# Shaping a nanobody against a HEAT repeat protein

An asparagine on a helix of the target, met by a cluster of the binder's tyrosine and leucine side chains, is the landmark of this site. The target is a HEAT repeat domain-containing protein from Eubacteriales, and the binder is a 115-residue nanobody. All structures and effects on binding described here are computed, not measured.

Target sequence: MTDRRYSMSKTDKIEKLVKRAKSEKIIAFVNDKDPEVRKAAIAALGKLSDDKAVNTLIELLRNSDPDTRIDAVKALGDMALRERKEPQSKTHLQYLRNTEKDEKVLEAISDTLTIISNISRSGNA

Starting nanobody: QVQLQESGGGLVQAGGSLRLSCAVSGITVSKYTVYWYRQAPGKQRELVAIISPGALTFYADSAKGRFTISRDNTKNTVYLQMDNLKPEDTAVYYCNAIRGSANYWGQGTQVTVSS

Numbering is sequential along each chain, not by an antibody scheme. The landmark is target N118, contacted by binder Y35 in CDR1 and framework residues Y37 and L47. CDR2 lies against target D78, L81, R82 and I119, while CDR3 reaches the target's acidic E107 and D111.

Every mutation is in the nanobody. Each mutant is built from and compared with the reference, the best design so far.

## 1. Positions 33 and 99

Q: What follows from T to V at position 33 and R to K at position 99?

A: Predicted binding is essentially unchanged, and the starting design remains the reference. Valine, shaped like threonine, still rests on target I115. Lysine keeps the positive charge and the salt bridge to target E107.

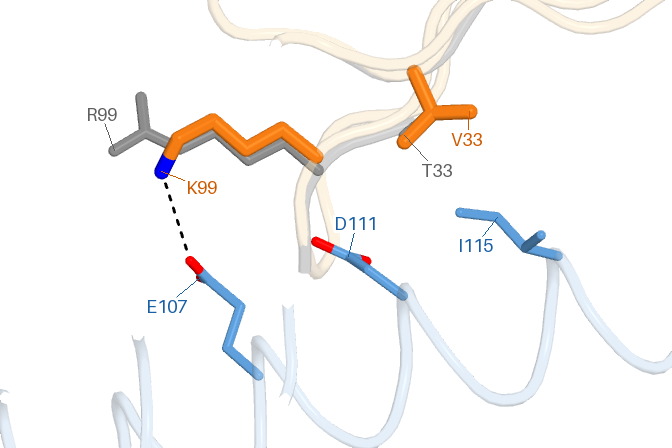
T to V at 33 and R to K at 99, with old side chains gray, new ones orange, and target E107, D111 and I115 blue. Only one of the repeated predictions is pictured each time, with dashes for its possible hydrogen bonds; the text follows the consensus of the predictions, so the two can differ.

## 2. Positions 58 and 99

Q: How about F to G at position 58 with R to M at position 99?

A: The mutant ranks far lower and has no reliable modelled pose. Glycine removes the ring covering target L81 and I119, and methionine lacks the charge that pairs with target E107. Either loss could be responsible.

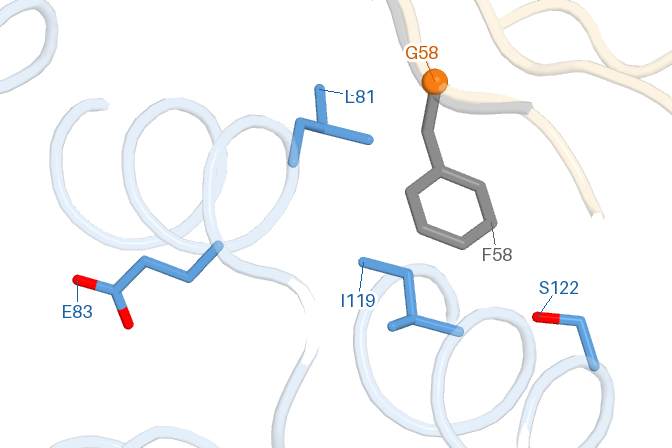
F to G at 58, overlaid on the reference pose, with target L81, I119 and S122.

## 3. Positions 35 and 58

Q: What do Y to N at position 35 and F to E at position 58 do?

A: Predicted binding is greatly reduced, and the binder cannot be placed with confidence. The rings that meet target N118, L81 and I119 are gone, and a charged glutamate probably suits the nonpolar patch poorly.

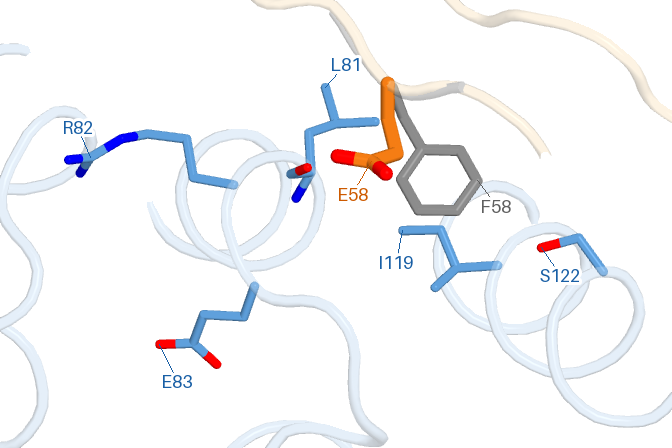
F to E at 58, overlaid on the reference pose, with target L81, R82 and I119.

## 4. Positions 52 and 98

Q: How does S to R at position 52 fare with I to V at position 98?

A: It ranks higher and becomes the reference. Where serine makes a hydrogen bond to target D78, arginine forms a salt bridge. It also lies along target G77, L81 and I115 and hydrogen-bonds to the backbone of target K74, although binder I50 loses contact with L81. Position 98 only grazes the target either way, so arginine is the likelier cause, but it is not tested alone.

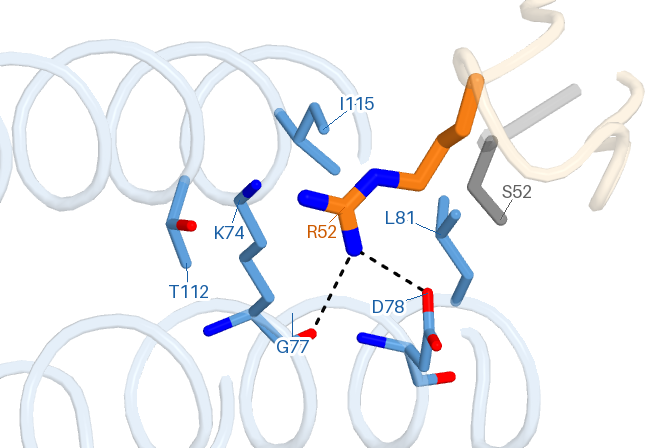
S to R at 52, with target K74, G77, D78, L81 and I115.

## 5. Positions 33 and 52

Q: What happens with T to W at position 33 and R to K at position 52?

A: This pair ranks much worse, with no dependable pose. Tryptophan may crowd target I115, and lysine may not reproduce arginine's hydrogen bonding around target K74 and D78.

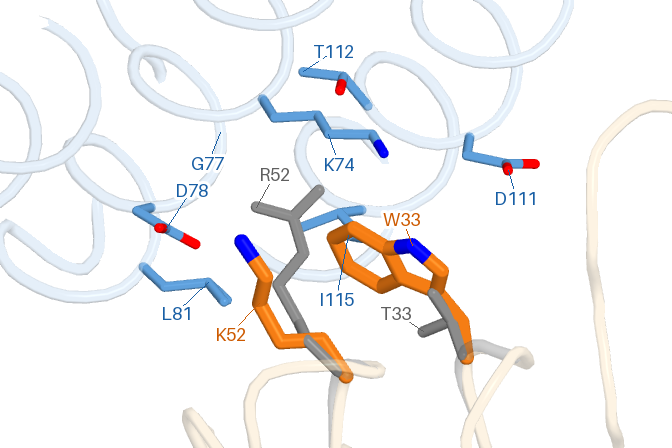
T to W at 33 and R to K at 52, overlaid on the reference pose, with target K74, D78 and I115.

## 6. Positions 35 and 99

Q: What about Y to F at position 35 and R to S at position 99?

A: Predicted binding is sharply reduced. Without its hydroxyl, the ring at 35 only brushes target N118, and short, neutral serine gives up the salt bridge to target E107. Binder R52 and K64 also lose their packing against target G77 and R84, respectively.

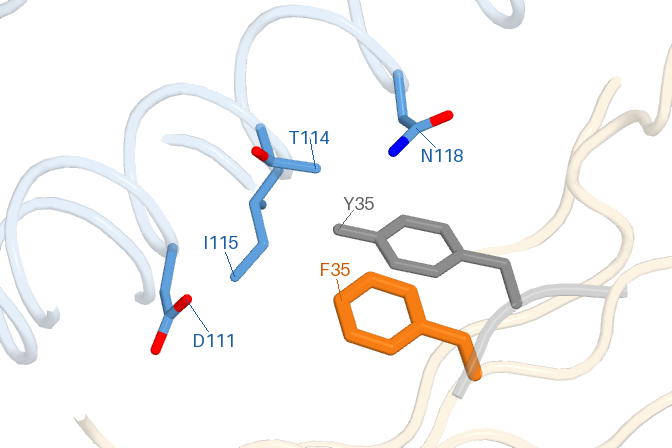
Y to F at 35, with target T114, I115 and N118.

## 7. Positions 58 and 100

Q: Where do F to W at position 58 and G to N at position 100 lead?

A: The mutant ranks far lower. Tryptophan keeps the contacts with target L81, R84 and I119 and adds S122. Asparagine retains the backbone hydrogen bond to target D111 and reaches E107. Binder R52 comes off target G77, but the contacts hardly explain so large a drop.

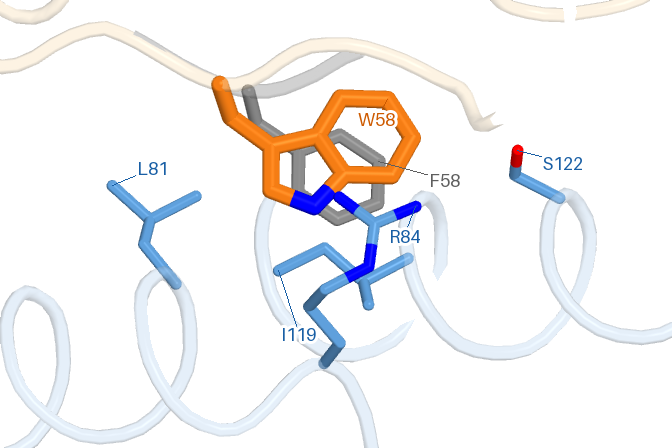
F to W at 58, with target L81, R84, I119 and S122.

## 8. Positions 99 and 100

Q: What comes of R to K at position 99 with G to E at position 100?

A: It ranks much worse, and its pose is uncertain. Lysine is tolerated in mutant 1, which casts suspicion on glutamate. Replacing a glycine whose backbone bonds to target D111, it would bring negative charge to an already acidic surface.

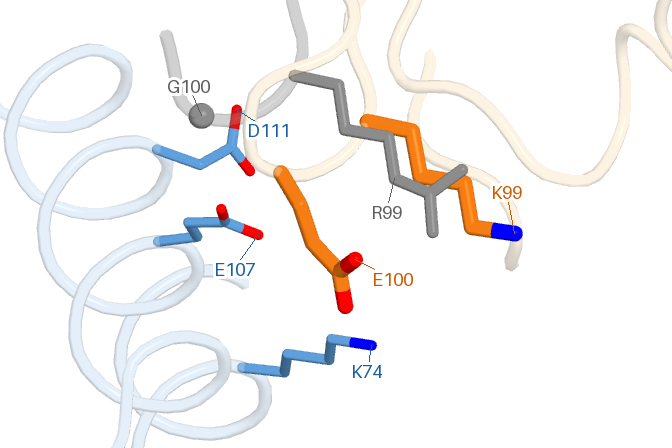
R to K at 99 and G to E at 100, with target K74, E107 and D111.

## 9. Positions 28 and 52

Q: What happens with T to I at position 28 and R to T at position 52?

A: Predicted binding is improved, and both mutations enter the reference. Threonine gives up arginine's salt bridge and hydrogen bond and only skims target L81 and I115. Position 28 has no stable target contact before or after. Binder Y37 gains packing against target N118, while binder L56 leaves target R82. These contacts do not account for the gain, and neither mutation is isolated.

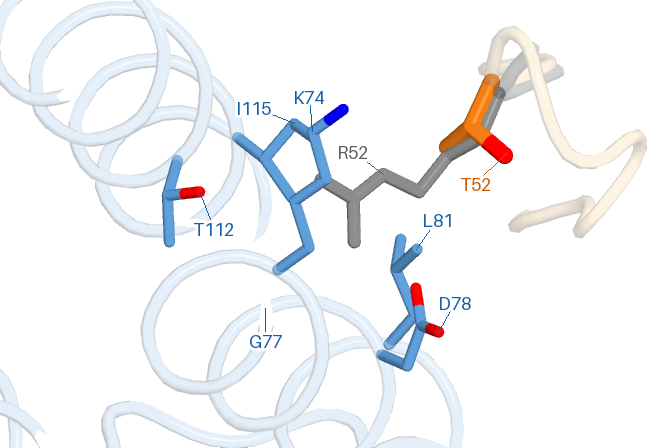
R to T at 52, with target K74, D78, L81 and I115.

## 10. Positions 98 and 99

Q: How do V to K at position 98 and R to Y at position 99 fare?

A: Together they rank far lower. Tyrosine cannot keep the salt bridge to target E107, and the new lysine, only grazing target S110, D111 and T114, apparently offers no substitute. Binder Y37 also loses its packing against target N118.

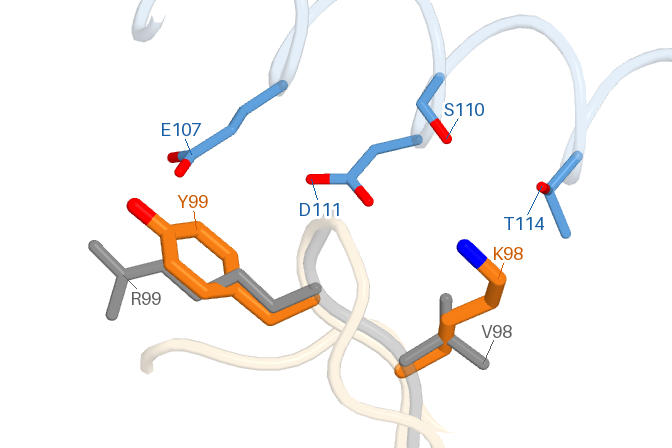
V to K at 98 and R to Y at 99, with target E107, S110, D111 and T114.

## 11. Position 56

Q: What does L to K at position 56 do?

A: Predicted binding is greatly reduced, leaving no trustworthy pose. Leucine lies against target D78 and L81. Although lysine could in principle pair with the aspartate, leucine's branched, nonpolar shape seems to matter more.

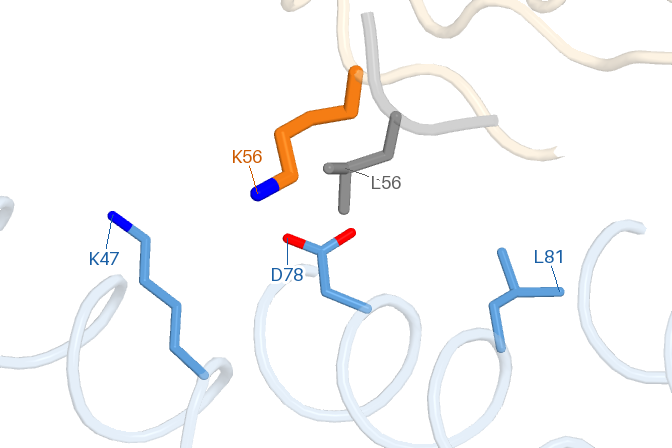
L to K at 56, with target K47, D78 and L81.

## 12. Positions 35 and 58

Q: How about Y to H at position 35 with F to L at position 58?

A: The mutant ranks much worse and cannot be reliably positioned. Both replacements are smaller, so histidine may fall short of target T114 and N118, and leucine may cover less of target L81, R84 and I119.

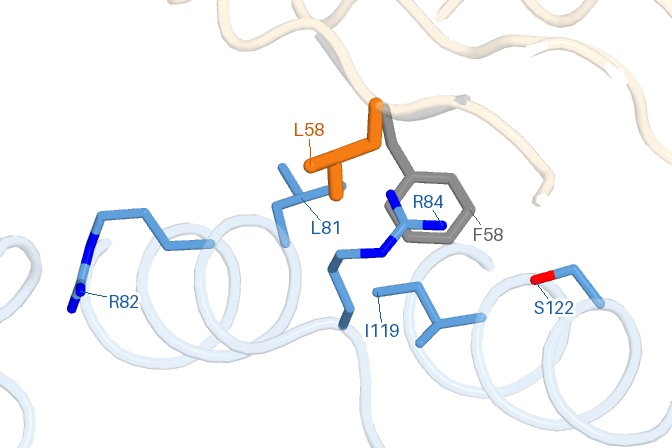
F to L at 58, overlaid on the reference pose, with target L81, R84 and I119.

## 13. Position 58

Q: What follows from F to I at position 58 alone?

A: It ranks far lower, again without a settled pose. This isolates position 58: being hydrophobic is not enough. Phenylalanine's flat ring probably spans target L81, R84 and I119 in a way that branched isoleucine cannot.

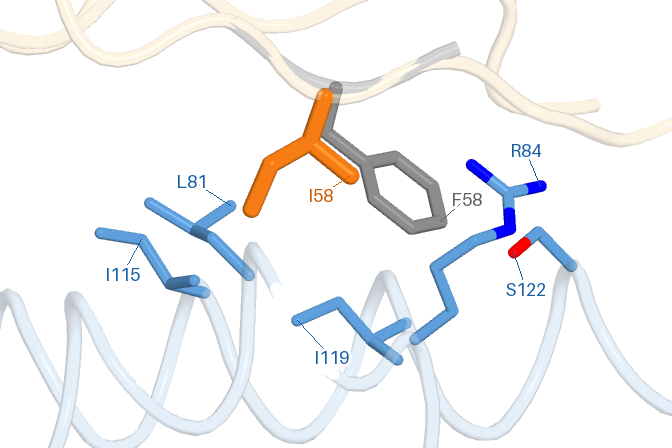
F to I at 58, overlaid on the reference pose, with target L81, R84 and I119.

## 14. Position 56

Q: How does L to F at position 56 fare?

A: Predicted binding is strongly reduced. The ring still meets target D78 but loses L81. Farther away, binder Y35 and Y37 lose packing against target T114 and N118, respectively, suggesting that the extra bulk disturbs how the binder sits.

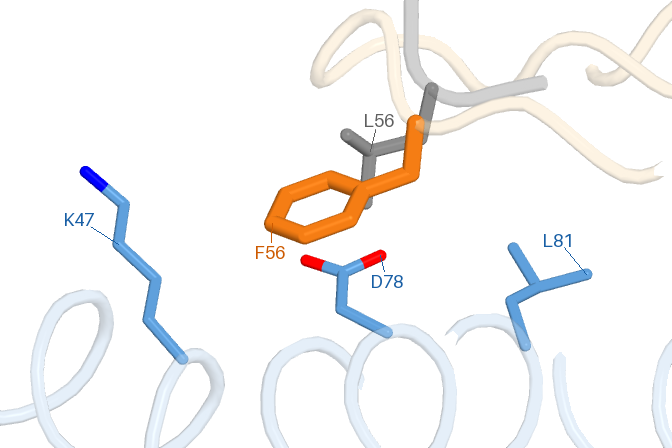
L to F at 56, with target K47, D78 and L81.

## 15. Positions 99 and 100

Q: What about R to K at position 99 and G to W at position 100?

A: The mutant ranks lower and adopts a different pose. Neither new residue holds a steady contact, so the salt bridge to target E107 and the backbone bond to target D111 disappear. Tryptophan may not fit where glycine sits.

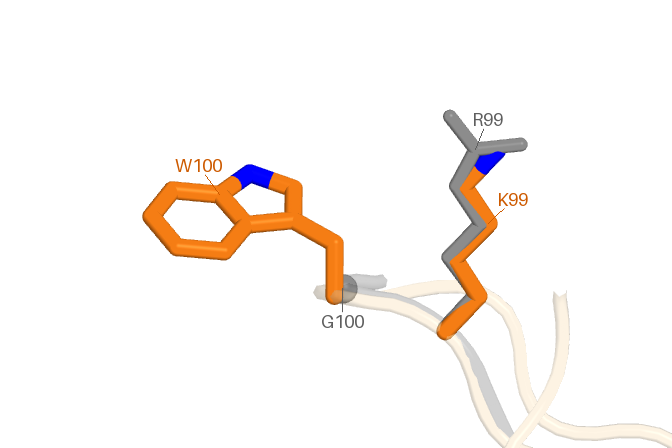
R to K at 99 and G to W at 100, with the reference binder overlaid on the mutant's pose.

## 16. Position 59

Q: What does Y to Q at position 59 do?

A: It ranks better and becomes the reference. Both residues hydrogen-bond to target R84 through their own backbone, which needs no particular side chain. That may be why the swap is tolerated, but it leaves the gain unexplained.

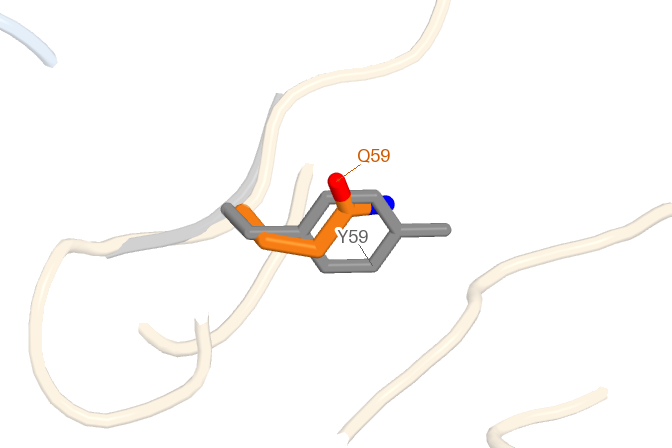
Y to Q at binder position 59.

## 17. Position 52

Q: What comes of T to L at position 52?

A: Predicted binding is reduced, so threonine stays. Leucine sits more fully against target L81 and I115, and binder L56 regains target R82. However, binder Y35 loses its packing against target T114 and its hydrogen bond to the backbone of target I115. The local gain seems to cost more elsewhere.

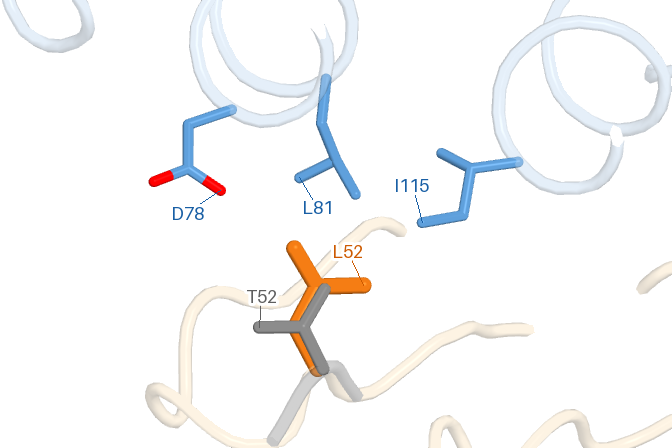
T to L at 52, with target D78, L81 and I115.

## What this target wants from a binder

Mutant 16 is the overall best, ranking far higher than the start with a confidently predicted interface. It carries T to I at position 28, S to T at position 52 (by way of R), Y to Q at position 59 and I to V at position 98.

Final nanobody: QVQLQESGGGLVQAGGSLRLSCAVSGIIVSKYTVYWYRQAPGKQRELVAIITPGALTFQADSAKGRFTISRDNTKNTVYLQMDNLKPEDTAVYYCNAVRGSANYWGQGTQVTVSS

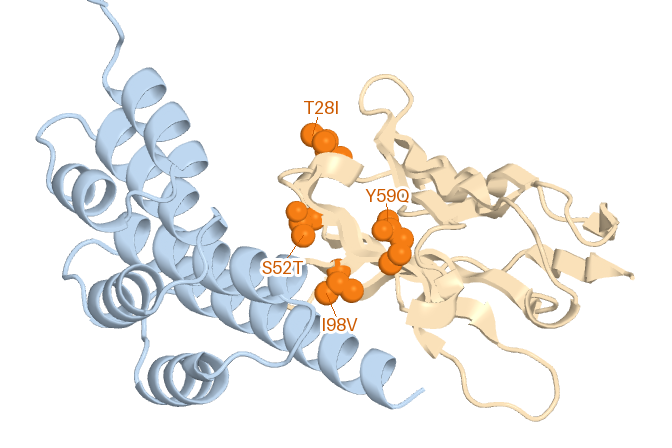
The final complex, with the target pale blue, the binder pale orange and side chains that differ from the start as orange spheres.

The predictions favor closely fitted nonpolar side chains around target L81: phenylalanine at binder position 58 and leucine at 56, both supported by single mutations. At 52, small threonine is preferred to leucine, and a salt bridge to target D78 appears dispensable.

Around target N118, they favor keeping binder Y35, whose ring and hydroxyl allow both packing and hydrogen bonding, though it is only changed alongside other positions. Binder Y37 and L47 complete this patch but are untested. Nearby, threonine or valine at 33 suits target I115.

At the target's acidic E107 and D111, paired mutations point to a positive side chain at binder position 99 and glycine at 100. Target R84 is met by the backbone of binder Q59 and a salt bridge from binder D61.

The predictions argue against lysine or phenylalanine at 56, replacing the ring at 58, removing the charge at 99, and adding bulk or negative charge at 100. They favor preserving the fit of the whole interface over adding contacts at one spot.